A nanobody against nitrogen regulatory protein P-II

The target was nitrogen regulatory protein P-II from Alphaproteobacteria: MSISATQRVRIEILVDAPLVRLVVATAKEAGVTGYTLVRALGGEGAGGAWREDRVTGAADTKMIFLSVTTTEVADQLVEAFTPLLDSHRLIVWRSMVEVIRSEKF

The starting nanobody, numbered sequentially like the target, was: QVQLQESGGGLVQAGGSLRLSCKASGIIVSTYFVTWYRQAPGKERELVALIDPDGDTATVDSVKGRFTISRDNVQNTVYLEMNNLKPEDTAVYYCNAVNYKTQGNYWGQGTQVTVSS

Here is the predicted structure of the unmutated complex.
């Protein structure tokens, strides 16, 4: 007997903290029903280093918007964010995941 | 059609104040997320402040306490009040308006702010 698992898409969006409300509103319009916000402590990319607790520099705190949703909603979400990627410096990625479902779902 | 027009920039001494305006036509600005960005020569565009449709605001740490974003729904205009200006605030300032329901995403042409010592 195997545990029944459902395929889903995990979507993550790295965004400047002041823009997180825009990301949430956009995701809800695309059909996302649940999400988690994760505070990023810092990192480094092509544009340089950034930190939540800054001593120097100009980089601001970032958040990760995380949602596990259906393929259809994930596609709609990616489409909705595509025009914002450069203008609002969003980094969007997705992966296929299995959600372990039990009778308490 | 849809137009965002920034104004209020100029040359100002360090410690001075300016108020930038972003007047919208062709849209109702209060239904948009409106963001002020700035770009100094040779640097990437950076976020300054945001006001959402509910009127909630956010500013980045580098300008917190010095800059205030606000909106006048009658004039269909978003403002950036800049106080205690510093030479590092020198940049072209742009407003951006996004409506997630209509997928509207509009930019102004920018206004130059120059802060001299």
């Amino acid at each position: 007997m195997s545990i029944s698992a459902t395929q889903r898409v995990r979507i993550e969006i790295l965004v400047d903290a002041p823009l997180v409300r825009l990301v949430v509103a956009t995701a809800k319009e695309a059909g996302v029903t649940g999400y988690t916000l994760v505070r990023a402590l810092g990192g480094e990319g092509a544009g340089g280093a950034w930190r939540e607790d800054r001593v120097t520099g100009a980089a601001d705190t970032k958040m990760i918007f995380l949602s596990v949703t259906t393929t259809e909603v994930a596609d709609q979400l990616v489409e909705a964010f595509t025009p914002l990627l450069d203008s609002h410096r969003l980094i969007v990625w997705r992966s296929m995941v299995e959600v372990i479902r039990s009778e308490k779902f | 059609q849809v137009q965002l027009q920034e104004s209020g920039g100029g040359l100002v001494q360090a410690g001075g104040s300016l108020r930038l305006s972003c007047k919208a036509s062709g849209i109702i600005v209060s239904t948009y997320f409106v963001t002020w960005y700035r770009q100094a020569p040779g640097k990437e565009r950076e976020l300054v402040a945001l006001i959402d449709p509910d009127g909630d605001t956010a500013t980045v740490d580098s300008v917190k306490g010095r800059f205030t974003i606000s909106r006048d729904n009658v004039q269909n205009t978003v403002y950036l009040e800049m106080n205690n200006l510093k030479p590092e605030d020198t940049a072209v300032y742009y407003c951006n308006a996004v409506n997630y329901k209509t997928q509207g995403n509009y930019w102004g042409q920018g206004t130059q702010v120059t802060v001299s010592s």

Every structure and effect on binding described here was computed, not measured.

Our model estimated that D56N+V98T boosted binding. In the nanobody's CDR2, Asn56 settled against target Arg21, which the aspartate had only grazed. In CDR3, Thr98 traded the valine's contacts with target Leu22 and Leu84 for one with His88, while framework Tyr37 gained a hydrogen bond to the target's Ser87 backbone. Either replacement could have been responsible, and this mutant became the parent.

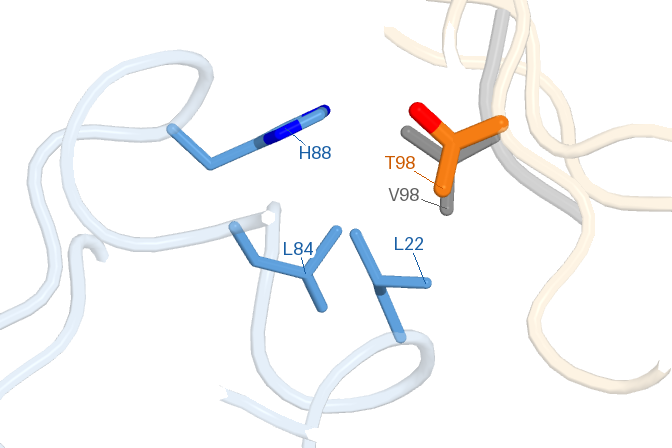
V98T with target Leu22, Leu84 and His88, showing the old side chain in gray, the new in orange and the target in blue. Only one of the repeated predictions is pictured each time, with dashes for its possible hydrogen bonds; the description keeps to bonds found in a majority of the models.

Predicted binding with N56T held steady. Threonine lay against target Arg21 as asparagine had, so either small polar residue apparently served. A new salt bridge from nanobody Asp54 to that arginine brought no net benefit, and Asn56 stayed.

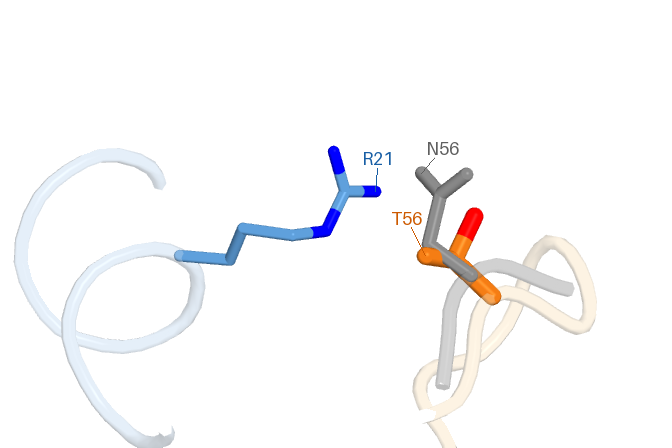
N56T with target Arg21.

F33I seemed to diminish predicted affinity sharply. Phe33 in CDR1 had covered Arg21, Leu22 and Ala25 on a target helix, whereas isoleucine reached only Leu22. Framework Arg45 also lost its hydrogen bond to the target's Ser87 backbone. A broad ring probably spanned this surface in a way that a branched side chain could not.

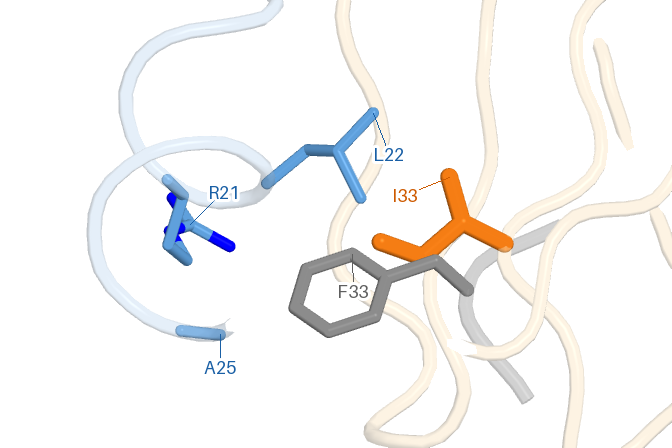
F33I with target Arg21, Leu22 and Ala25.

As far as binding the target went, L50V was predicted to be beneficial. Leu50 in CDR2 had touched target Leu19, but the shorter valine met both Pro18 and Leu19, and framework Leu47 picked up target Asp16. Trimming the side chain presumably let this hydrophobic patch sit closer. Val50 was carried forward.

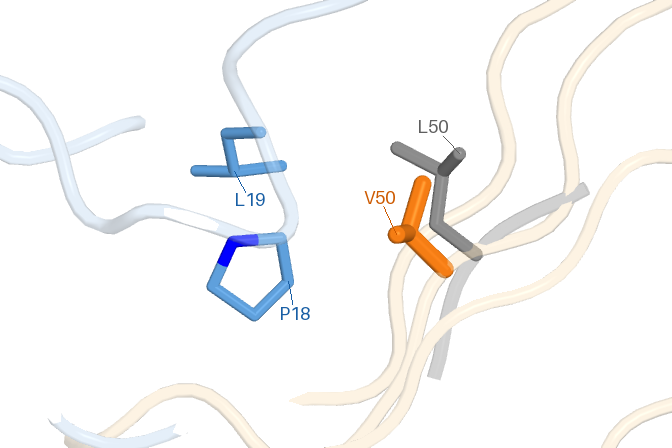
L50V with target Pro18 and Leu19.

The model estimated that G104K strengthened binding, although neither glycine nor lysine made steady contact with the target. Nanobody Tyr37 and Thr98 both gained hydrogen bonds to target His88, and Thr98 reached Leu22, while nanobody Tyr100 let go of target Thr26 and Glu29. I suspect that removing a flexible glycine changed how CDR3 sat. This mutant became the parent.

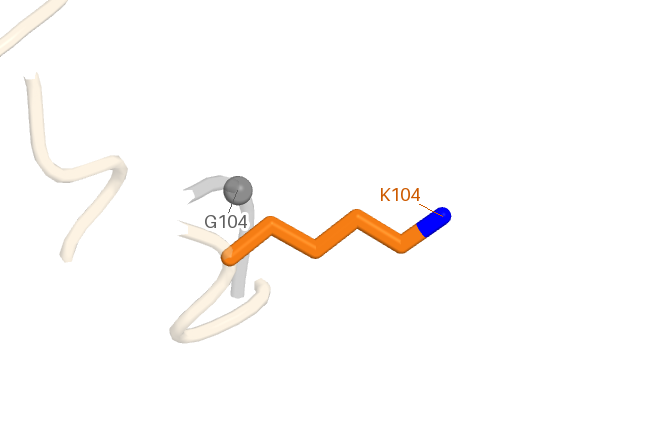
G104K, with no target residue near enough to draw.

Computed binding with Y100L worsened greatly. The CDR3 tyrosine had rested on target Ala25, and leucine added Leu22 and Thr26. However, nanobody Thr98 lost Leu22, and both new hydrogen bonds to His88 disappeared. The leucine may have competed for Leu22 and unseated its neighbor.

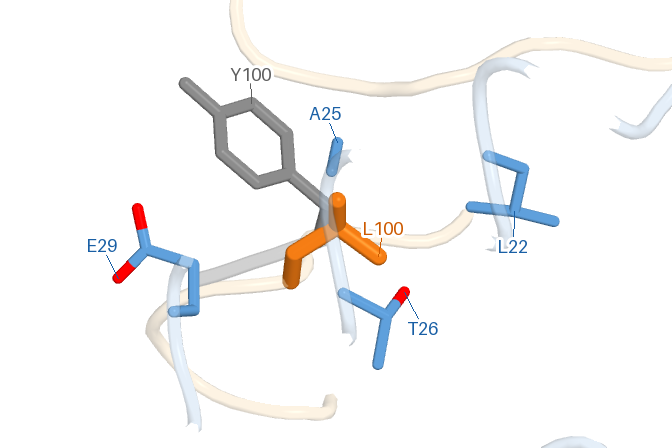
Y100L with target Leu22, Ala25, Thr26 and Glu29.

D52S seemed to leave predicted affinity intact. Nanobody Asp52 had formed a salt bridge with target Arg21 in the starting design, but hardly reached it in this parent. Serine made no steady contact, so evidently little was given up. The parent was unchanged.

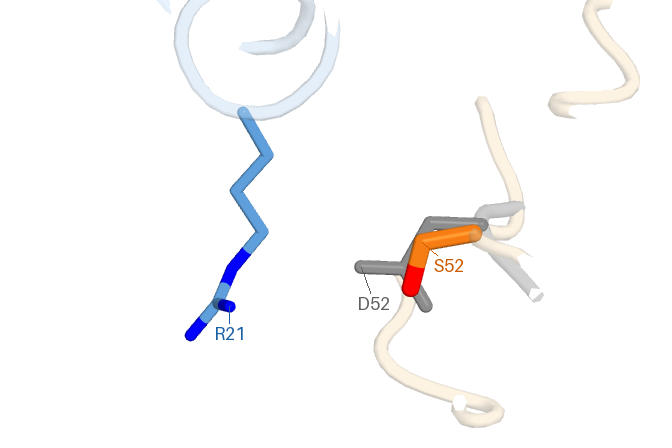
D52S with target Arg21.

For target binding, K101R was computed to be neutral. Arginine kept the lysine's packing against target Glu29 and added a salt bridge. Such pairs often earn little when they must compete with water, which may have been the case here. Lys101 stayed.

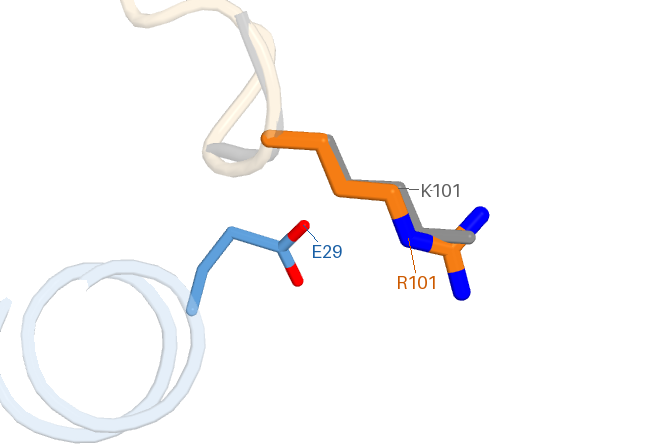
K101R with target Glu29.

Our model estimated that Y100T did not appreciably change binding. Threonine touched target Thr26 as well as the tyrosine's partner, Ala25, so the ring was dispensable. Unlike leucine, it stayed off Leu22, perhaps explaining why the bonds to His88 survived. The parent kept Tyr100.

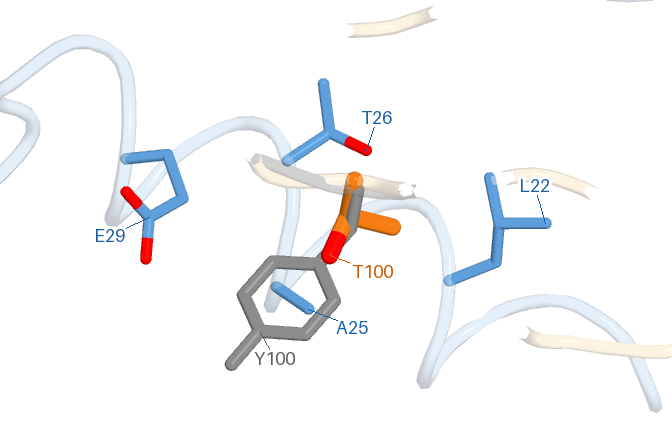
Y100T with target Leu22, Ala25, Thr26 and Glu29.

Binding with V50W was predicted to fall steeply. Tryptophan hydrogen-bonded to the target's Pro18 backbone and leaned on Arg21, but gave up the valine's packing on Pro18 and Leu19. Nanobody Phe33 shifted from Arg21 and Ala25 toward Leu19, and Leu47 lost target Asp16. The indole was probably too bulky for the space.

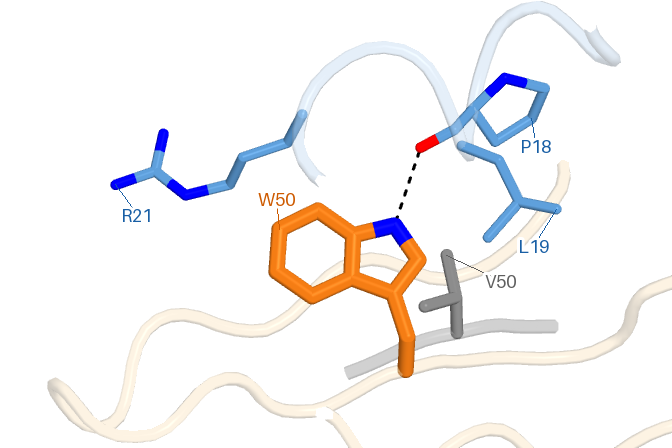
V50W with target Pro18, Leu19 and Arg21.

V50G+Y100W appeared to reduce modelled affinity severely. Glycine left target Pro18 and Leu19 without the valine's cover. Trp100 moved off Ala25 and in among target Leu22, Val23, Phe81, Leu84 and His88, while nanobody Thr98 lost Leu22 and Phe33 again slid toward Leu19. Extensive burial did not rescue the pair, though I could not apportion the damage between them.

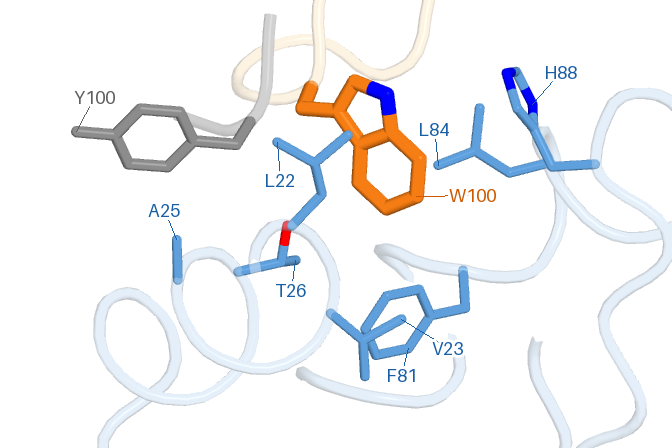
Y100W with target Leu22, Val23, Ala25, Thr26, Phe81, Leu84 and His88.

As for binding the target, N96L+Q103K was predicted to be detrimental. In CDR3, Leu96 could only pack against target His88, to which the asparagine had hydrogen-bonded, and nanobody Tyr37 lost the histidine altogether. Lys103 kept the glutamine's contact with target Ala80 but exchanged Leu84 for Pro83. The missing hydrogen bonds were a plausible cause, although neither replacement was tested alone.

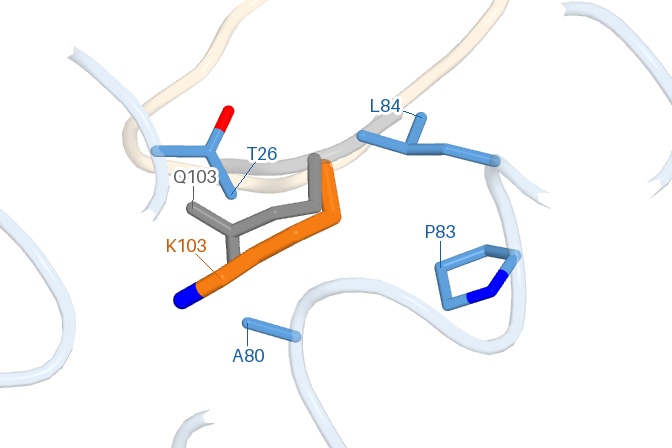
Q103K with target Thr26, Ala80, Pro83 and Leu84.

The model estimated that N96S+K101N greatly weakened binding. Asn101 still touched target Glu29, though without the lysine's complementary charge. Ser96, probably too short to bond as asparagine had, scarcely reached target His88. Nanobody Tyr37 again lost His88, and Asn105 lost its hydrogen bond to the target's Pro83 backbone. Both replacements may have contributed.

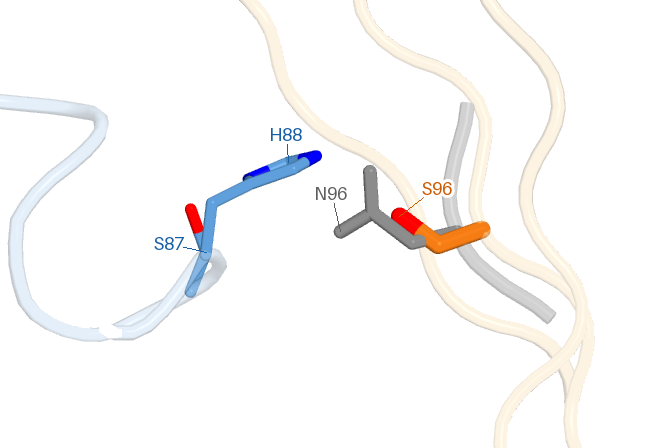
N96S with target Ser87 and His88.

Predicted binding with D52Q+T98V declined. Gln52 hydrogen-bonded to target Arg21, previously almost out of reach, while nanobody Asn56 lost that residue. Val98 packed against target Leu22, Leu84 and His88 but lacked the threonine's hydroxyl for bonding to the histidine, and Tyr37 lost its bond too. This suggested that the hydroxyl mattered, without excluding a cost from Gln52.

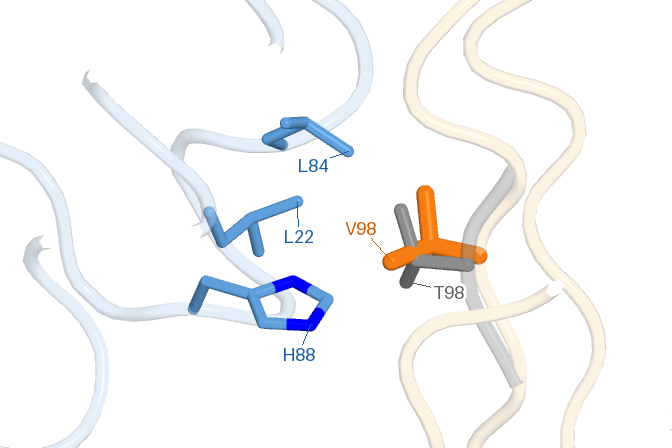
T98V with target Leu22, Leu84 and His88.

T59I seemed to preserve computed affinity. Thr59 in CDR2 had only brushed target Pro18, and isoleucine found no steady partner, so the added hydrophobic surface presumably had nothing to bury against. It was not adopted.

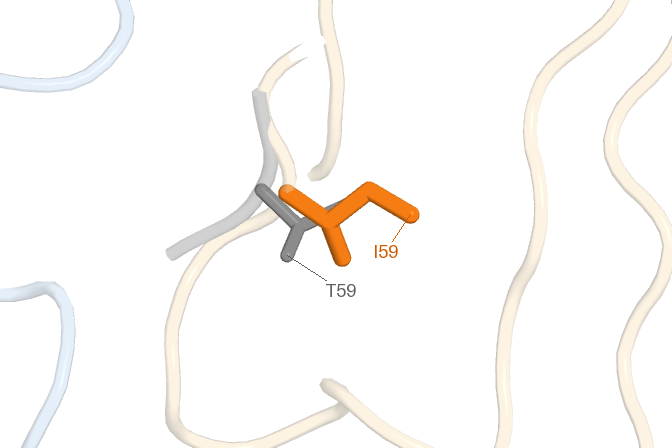
T59I, with no target residue within drawing range.

In terms of predicted binding, Q103N was neutral. The shorter amide retained target Ala80 and released Leu84, which nanobody Asn105 took up, possibly in compensation. Gln103 remained.

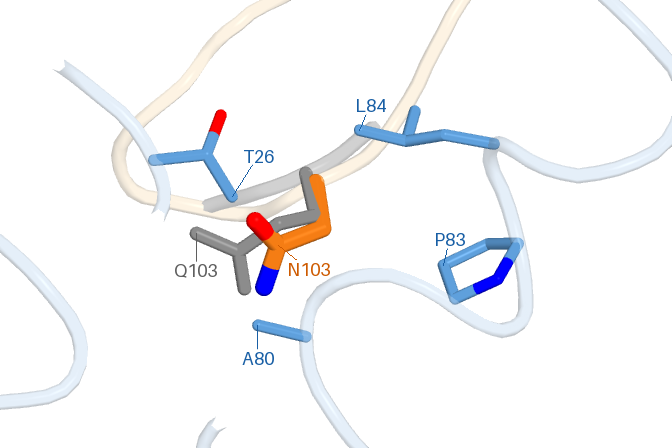
Q103N with target Thr26, Ala80, Pro83 and Leu84.

Our model estimated that T35E drastically diminished binding. Nanobody Thr35 had sat just at the limit of contact with target Leu19 and His88. The mutant could not be placed reliably on the target, so any explanation was tentative, but a longer, charged side chain would probably have been crowded and poorly hydrated there.

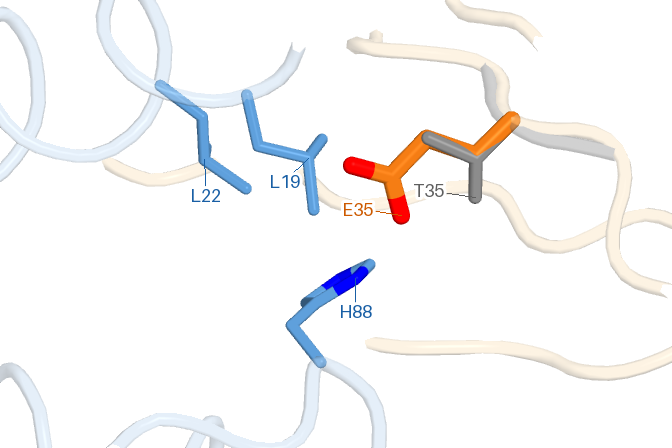
T35E laid onto the parent's pose, with target Leu19, Leu22 and His88.

Modelled binding with F33H+Y100F deteriorated markedly. His33, like isoleucine earlier, kept target Leu22 but lost Arg21 and Ala25. Phe100 left Ala25 for target Leu22 and Leu84, and nanobody Tyr37 and Asn96 both lost their hydrogen bonds to His88. Each replacement echoed an earlier unfavorable arrangement, so either could have been to blame.

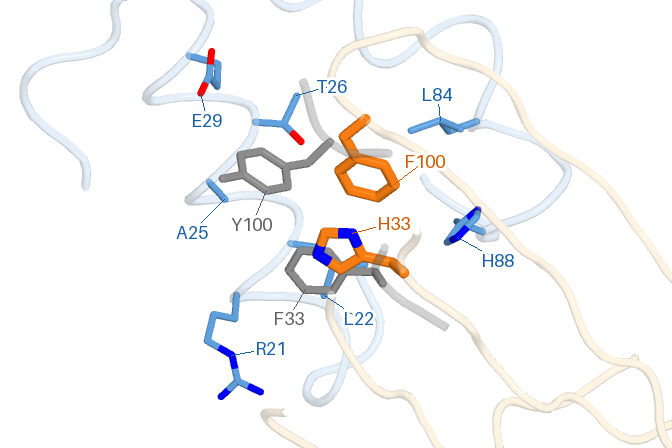
F33H+Y100F with target Arg21, Leu22, Ala25, Thr26, Glu29, Leu84 and His88.

The best design overall was therefore D56N+V98T+L50V+G104K, which had a confidently modelled interface and was predicted to bind far better than the starting nanobody. Its sequence was: QVQLQESGGGLVQAGGSLRLSCKASGIIVSTYFVTWYRQAPGKERELVAVIDPDGNTATVDSVKGRFTISRDNVQNTVYLEMNNLKPEDTAVYYCNATNYKTQKNYWGQGTQVTVSS

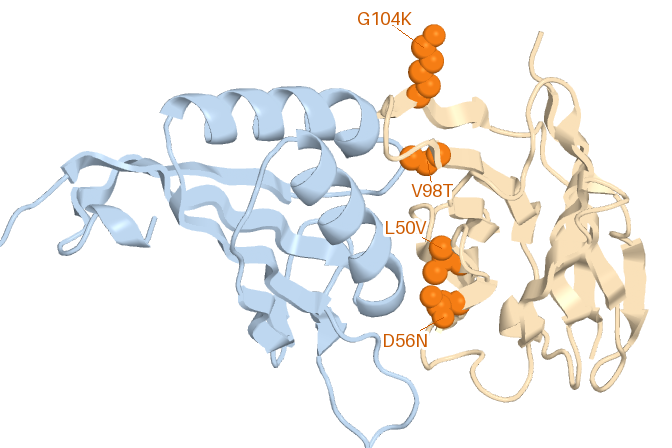
The final complex, with the target pale blue, the nanobody pale orange and the side chains that differ from the start as orange spheres.

Taken together, the predictions favored close hydrophobic cover of the target helix running from Pro18 to Ala25. On the nanobody, that meant phenylalanine at position 33 across Arg21, Leu22 and Ala25, and a compact valine at 50 on Pro18 and Leu19, flanked by Leu47 and Ala58. They also favored polar partners for target His88, supplied by nanobody Tyr37, Asn96 and Thr98, with lysine over glycine at 104 apparently helping indirectly. Every mutant that lost the bond from Tyr37 to His88 fared worse. Nanobody Glu44, Arg45, Asn105 and Trp107 added contacts along the target stretch from Pro83 to Arg89, although they were never varied.

There was latitude at nanobody positions 52, 56, 59, 101 and 103, where modest single replacements changed little and extra salt bridges gave no predicted gain. Position 100 accepted tyrosine or threonine resting on target Ala25. The predictions argued against hydrophobic residues there that pushed toward Leu22, and against giving up Phe33, adding bulk at 50, placing glutamate at 35 or stripping His88 of its hydrogen bonds.